A helical minibinder against an OmpR/PhoB-type domain-containing protein

A histidine sits on a helix of the target, an OmpR/PhoB-type domain-containing protein, among the nonpolar side chains of an isoleucine, a leucine and an alanine. Its ring can both lie against hydrocarbon and form hydrogen bonds, a mixed character shared by the site as a whole. The partner studied here is a minibinder of 81 residues. All structures and binding effects described are computed predictions, not measurements.

Target sequence: MLAAGCSTDNQTPKALNFVYSKALVNDIKKLVTAEVRHFDACDTLANMACDFSTTEAVFIEVNAPETVNDSLELLKHIRTINQAACIYILVTHNKSFNGIHHYLAGADHCIKLPVDPQEKQALLLRTFAESHWATTTHLTLDRTRLLLCSASQKIEISYTEMIIIDALIQAPQHVLSQDSIAKTLDPNIVFYDPRALEKTISRLRTKIKKAYHLELIFSVRTFGYRLRRGTIAQ

Starting binder sequence: MTPEERAFARRVAEILLLSDYPPDDELAREVLDELMDDPEFQAAALAYMEAQRTGDTSAQIDKGRRLARLFEERFRERENS

Backbone model:
């Protein structure tokens, strides 16, 4: 009797966990209705049955400062295969962490998980609800008419707002520093008023949220901004 | 480094290295002051800024990690003295 090979009847899991603790695996499984496959973050497994190109979500735990580099390398590797997946960086250690390099490498959400189980669960739920994995929306930027369009409606945007959105679209992982955005708006700029830029982006975010009920532009704390992945058609 | 490059490099380093320290942490600021005159740190900072300008994300991440290692090493040395 021949041993069964990989069956085409097996569902490919929509989400992958690269976590160190079983407790975190269980927390994710409680909150996510899609099938999740767990991988040991330290595992040297060479062969997996899943197709990484079809993965919709990835969870990566950072449980110590010394695991930051491993998480960045895994993240960069996944992004060579899959530019669409929603990638969450879940920080479980109590040391300092900033997510700037994870966002630059292609993460969509970087959050530090609190120790209290109810606060952790609330934060995870809120993060999932905001993510492009939870809500699929397709918008089009009309650069000539200065419109941001869905299938059912259009909103007007200013020329400045269009340039900001376009710069974020063109950025490699849709992440730009505040300085980079300012330079795109005025290539000769030496000084700019960061409060004026923040105010402009805040008004834009509010306008989009009122019309389309989503966050298109996310803040990257202390650094700049990123665009919601997979939302704007080229 | 030109004065303009130094000002940009300082701002970048503050964002990358000091954002998790109290704003008035004297030791962290002193360590950064020292590193701003270190040729290895200067070279890494200039490379980071160039990578950011050209959109070379892999180099940007690698140079940012190098800046962090140099900072952590000097910070540890100063803590122990």

At the start, Ile61 in the binder's fourth helix rests against that histidine, His101, and against target Leu104 and Ala105. In the binder's first helix, Arg11 forms a salt bridge with target Asp179, Ile15 meets target Thr222 and Phe223, and Leu16 meets target Ile100. In the following loop, Asp20 hydrogen bonds to the backbone of target Phe97. Every mutation is made in the binder and judged against the working design, the best one so far.

Relative to the starting design, mutating glycine 55 to leucine is predicted to give far better binding. The glycine, in a loop, only grazes target Pro172, whereas leucine lies against both Pro172 and Leu176. Covering this nonpolar patch probably explains the gain, although binder Phe8 also comes to rest on target Asp179. Leu55 is carried forward.

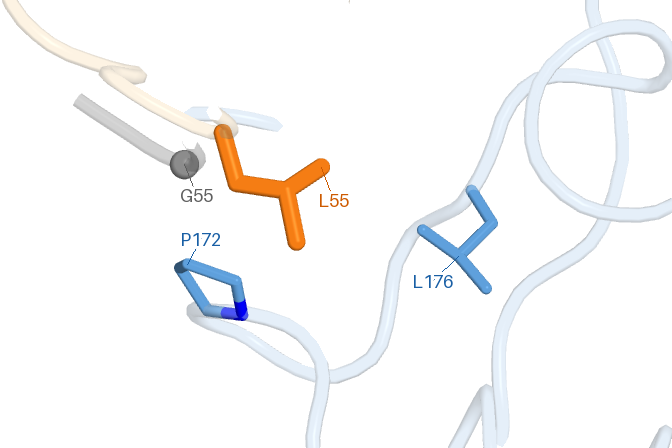
Glycine 55 to leucine, with the old residue in gray, the new one in orange and target Pro172 and Leu176 in blue. The close-ups each come from a single predicted structure, whose polar contacts are dashed; the description keeps to bonds found in a majority of the models.

The design combining alanine 44 to valine with serine 58 to aspartate has higher predicted affinity than the working design. Position 44, in the third helix, makes no steady target contact before or after. Asp58, in the fourth helix, just reaches target Lys76, while hydrogen bonding from binder Ser19 to target Thr222 and the salt bridge from Asp20 to target Arg221 disappear. These contacts do not explain the gain, and neither mutation can be credited alone. Both are kept.

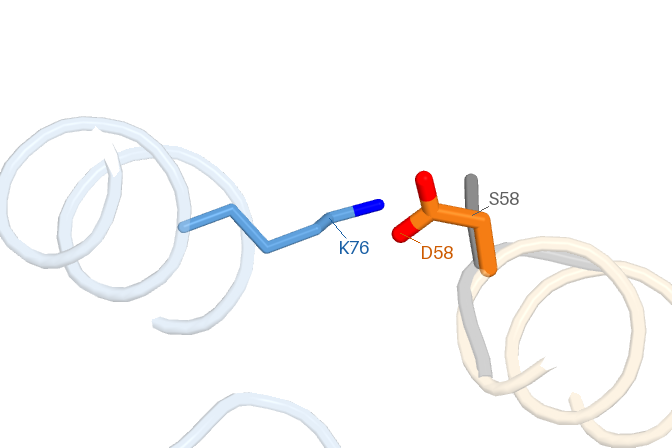
Serine 58 to aspartate beside target Lys76.

If isoleucine 61 is changed to leucine, the binder is expected to hold the target less strongly. Leucine keeps target His101 and Ala105 but trades Leu104 for Lys76. Among other shifts, binder Tyr48 gains a hydrogen bond to target His101, and Gln52 loses one to target Ser177. As the side chains are isomers, shape seems to matter here. Isoleucine stays.

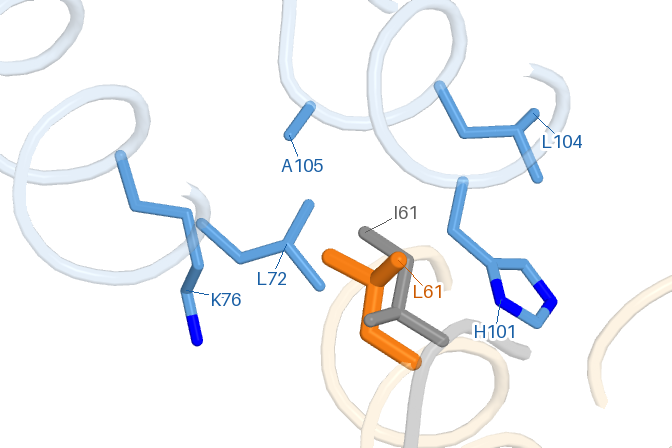
Isoleucine 61 to leucine among target Leu72, Lys76, His101, Leu104 and Ala105.

Set against the working design, phenylalanine 8 to histidine with isoleucine 61 to threonine is far inferior in predicted binding. The original residues lie against target Asp179 and the His101 patch respectively, and the new design cannot be placed reliably. Both replacements are smaller and more polar, which may weaken packing, but their effects cannot be separated. Neither is kept.

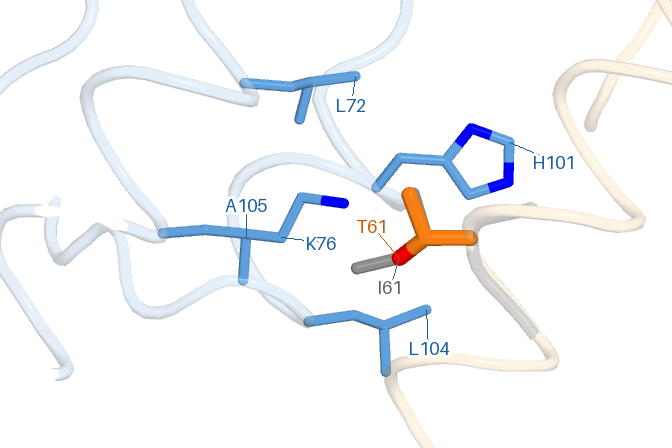
Isoleucine 61 to threonine, laid onto the earlier pose near target His101, Leu104 and Ala105.

The predicted effect of glutamate 4 to lysine together with glycine 64 to leucine is a large reduction in binding. Glu4, in the first helix, has no lasting target contact, and Gly64, in the fourth, brushes target His101. No dependable complex emerges. Leucine may crowd the histidine, though the charge reversal could also contribute, and the pair is dropped.

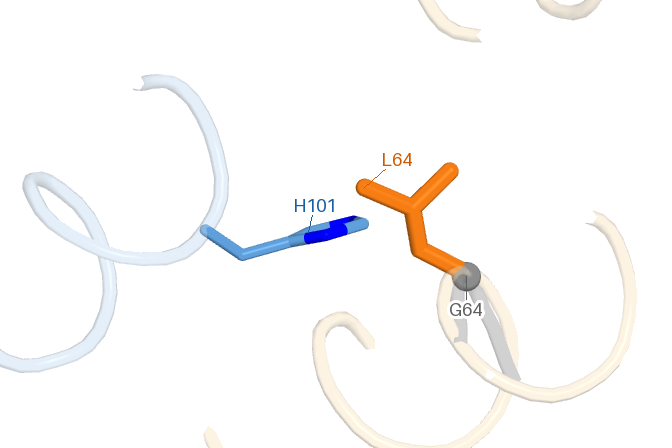
Glycine 64 to leucine, laid onto the earlier pose beside target His101.

Relative to the working design, the one with aspartate 20 to asparagine is predicted to bind worse. Asparagine still lies against target Ser96 and Phe97 but loses the hydrogen bond to the Phe97 backbone. A carboxylate accepts such bonds more strongly than an amide, which plausibly accounts for the difference. Aspartate stays.

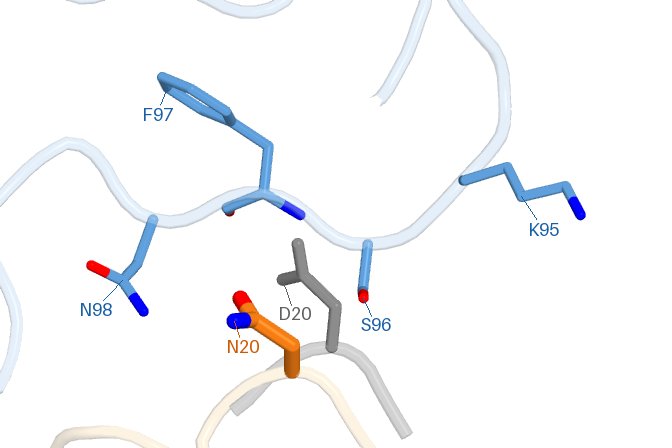
Aspartate 20 to asparagine beside target Lys95, Ser96, Phe97 and Asn98.

The design carrying arginine 11 to glutamate has far lower predicted affinity. Arginine pairs with target Asp179, and glutamate would replace that attraction with repulsion. This is a likely cause, but there is no trustworthy pose to confirm it. Arginine is retained.

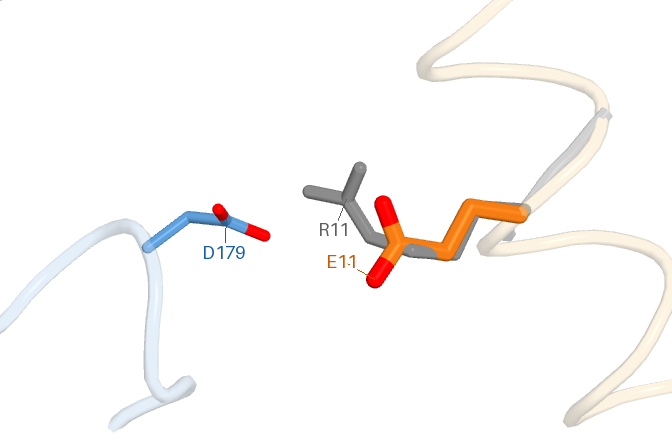
Arginine 11 to glutamate, laid onto the earlier pose beside target Asp179.

If leucine 55 is changed to phenylalanine, the binder is expected to bind far less strongly. Leucine fits against target Pro172 and Leu176, while the phenylalanine design has no convincing placement. The patch apparently suits an aliphatic side chain better than a larger, rigid ring, and leucine stays.

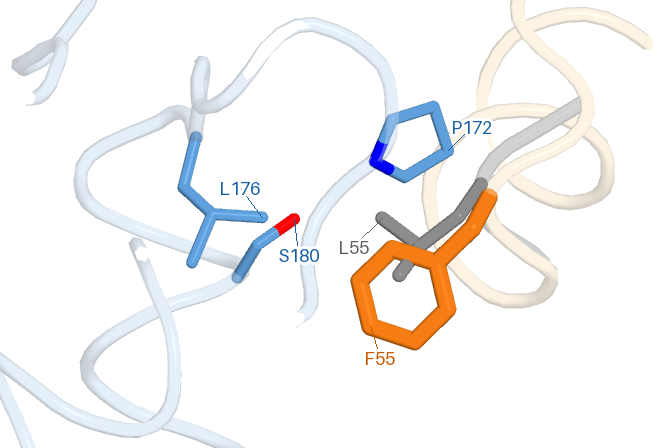
Leucine 55 to phenylalanine with target Pro172, Leu176 and Ser180.

Compared with the working design, aspartate 20 to leucine proves far inferior in computed binding and is set aside. The arrangement of the complex becomes uncertain. Leucine's side chain cannot hydrogen bond to the backbone of target Phe97, and it lacks even the polarity of asparagine, which may explain the heavier penalty.

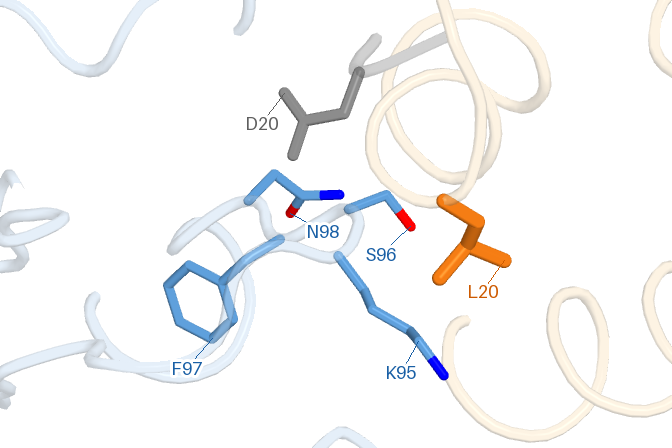
Aspartate 20 to leucine, laid onto the earlier pose beside target Lys95, Ser96, Phe97 and Asn98.

The modelled effect of phenylalanine 8 to isoleucine with leucine 16 to phenylalanine is a large reduction in binding. Ile8 leaves target Asp179. Phe16 touches target His101, giving up the leucine's contact with Ile100 and its backbone hydrogen bond to Asn98, and binder Asp20 lets go of target Phe97. The first helix and its loop seem to be unseated, by either mutation or both. Neither is adopted.

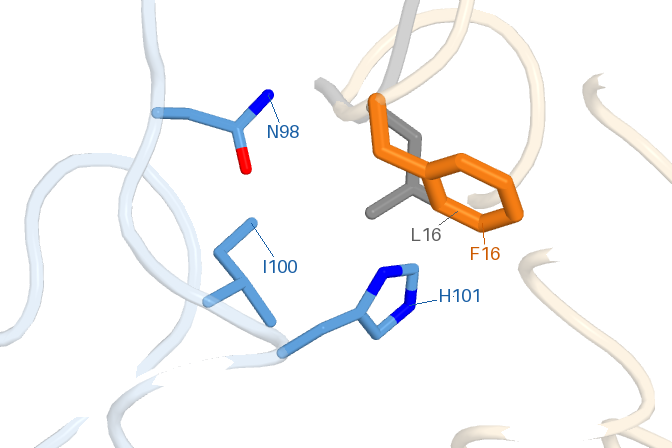
Leucine 16 to phenylalanine with target Asn98, Ile100 and His101.

Relative to the working design, glycine 64 to histidine is predicted to give far worse binding. The binder takes a different pose, in which position 64 skims target Leu146 instead of His101. Together with the earlier leucine design, this suggests too little room for a bulky side chain. Glycine stays.

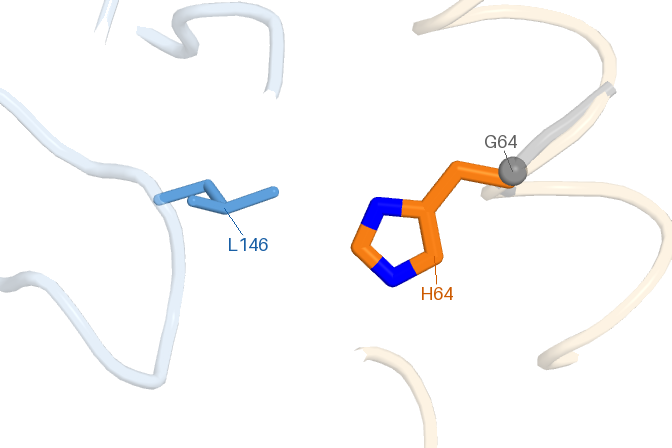
Glycine 64 to histidine near target Leu146, with the old binder laid onto the new pose.

The design with alanine 68 to glutamate has higher predicted affinity. The alanine, in the fourth helix, has no steady partner, whereas glutamate hydrogen bonds to target Asn98 and His101 and lies against the histidine. Its reach and its carboxylate probably supply the gain. Elsewhere, binder Arg65 meets target His101, Ile61 meets target Lys76, and Asp20 recovers its salt bridge to target Arg221, although Leu55 slips off target Leu176. Glu68 joins the working design.

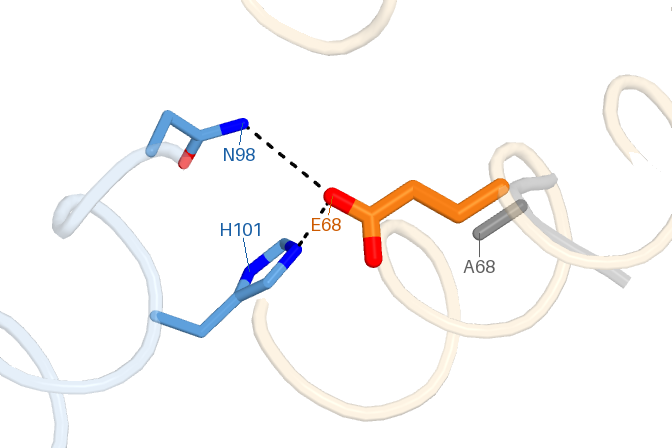
Alanine 68 to glutamate with target Asn98 and His101.

If tyrosine 48 is changed to isoleucine, binding is expected to be far weaker. This third-helix tyrosine makes only glancing contact with target Ile100 and Phe223, yet the altered binder finds no reliable position. Such light contacts do not explain the loss, and the ring may instead support the binder's own fold. Tyrosine is retained.

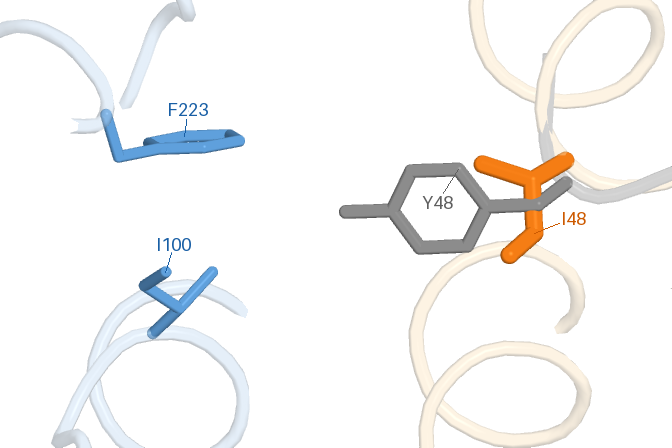
Tyrosine 48 to isoleucine, laid onto the earlier pose near target Ile100 and Phe223.

Set against the working design, glutamine 60 to tyrosine with glutamate 68 to tyrosine is far inferior in predicted binding. Gln60, in the fourth helix, rests on target Leu104, and Glu68 bonds to target Asn98 and His101. With the tyrosines, no credible complex appears. Crowding or lost hydrogen bonds could be responsible, and the pair is dropped without either being singled out.

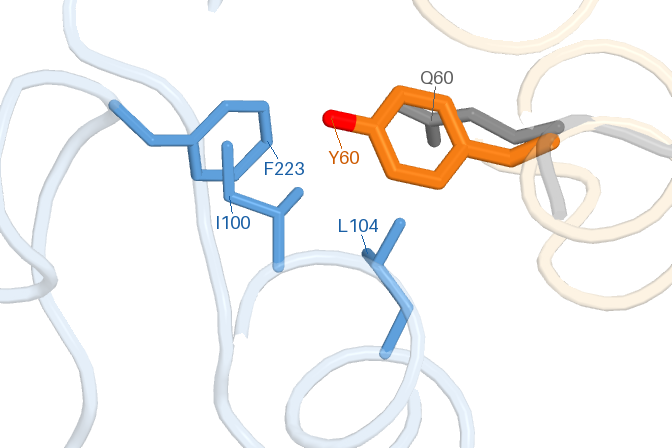
Glutamine 60 to tyrosine, laid onto the earlier pose near target Ile100, Leu104 and Phe223.

The computed effect of glutamine 60 to valine is a large reduction in binding. Valine still touches target Leu104, but binder Leu16 loses target Ile100, Leu55 loses target Pro172, and Gln52 loses its bond to target Ser177. New contacts from binder Tyr21 and Thr57 apparently do not compensate. Glutamine stays.

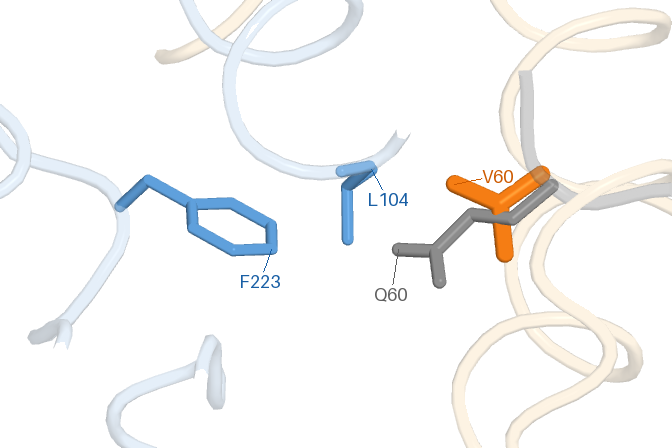
Glutamine 60 to valine with target Leu104 and Phe223.

Relative to the working design, the one with glutamine 60 to isoleucine is predicted to bind far worse and is not kept. Contact with target Leu104 again survives, while binder Leu16, Ile61 and Glu68 lose their packing against target Ile100, Lys76 and His101 respectively. Isoleucine and valine are both nonpolar and branch next to the backbone, which may alter how this helix sits.

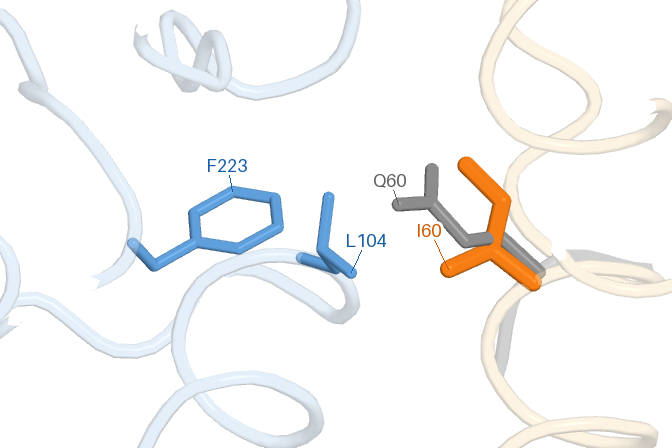
Glutamine 60 to isoleucine with target Leu104 and Phe223.

The design carrying aspartate 58 to isoleucine has predicted affinity similar to the working design's. Isoleucine lies more fully against target Lys76, while binder Ile61 loses that contact. A negative charge therefore seems unnecessary at position 58, but with no clear gain the aspartate remains.

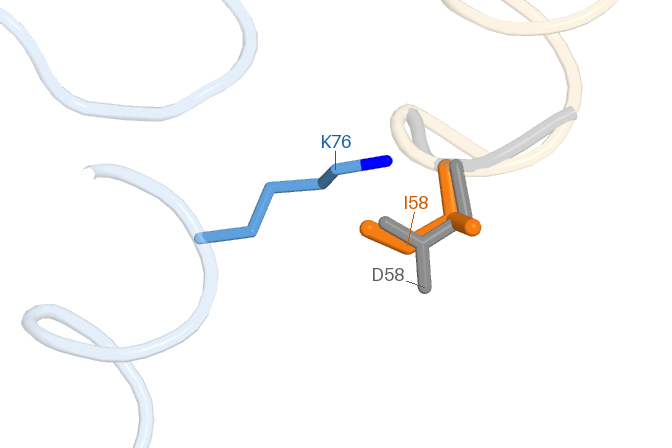
Aspartate 58 to isoleucine beside target Lys76.

If isoleucine 61 is changed to glutamine, the binder is expected to bind far less strongly. Isoleucine nestles among target Lys76, His101, Leu104 and Ala105, and the glutamine design cannot be positioned with confidence. Burying a polar amide in this largely nonpolar patch is probably costly. Isoleucine stays.

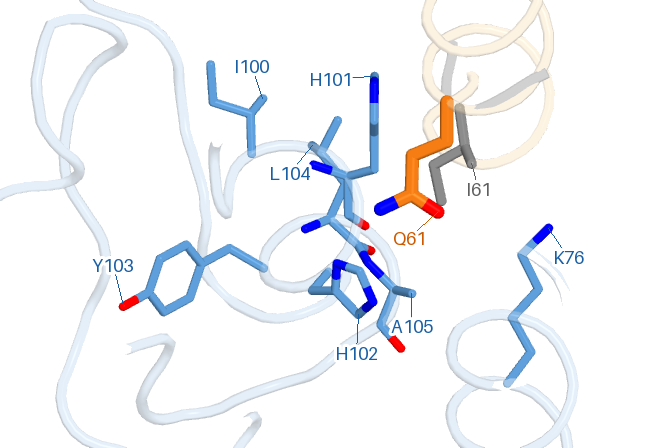
Isoleucine 61 to glutamine, laid onto the earlier pose near target Lys76, His101, Leu104 and Ala105.

The best design overall combines alanine 44 to valine, glycine 55 to leucine, serine 58 to aspartate and alanine 68 to glutamate. It is predicted to bind far better than the start, through a confidently modelled interface.

Final binder sequence: MTPEERAFARRVAEILLLSDYPPDDELAREVLDELMDDPEFQAVALAYMEAQRTLDTDAQIDKGRRLERLFEERFRERENS

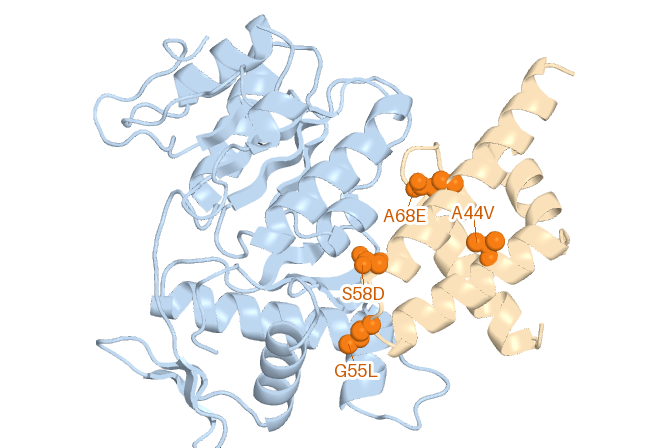
The final complex, with the target in pale blue, the binder in pale orange and the side chains that differ from the start as orange spheres.

The predictions favor a binder whose fourth helix fits closely around target His101 and Leu104, with isoleucine at 61, glutamine at 60, glycine at 64 and a glutamate at 68 that reaches target Asn98 and His101. Around this core, they favor leucine at 55 against target Pro172, aspartate at 20 for the backbone of target Phe97, arginine at 11 opposite target Asp179, and tyrosine at 48. Binder Phe8 and Leu16 are preferred as a pair, while position 58 accepts either aspartate or isoleucine. They disfavor a reshaped or polar side chain at 61, branching next to the backbone at 60, bulk at 64, a phenyl ring at 55, loss of the carboxylate at 20 and a negative charge at 11.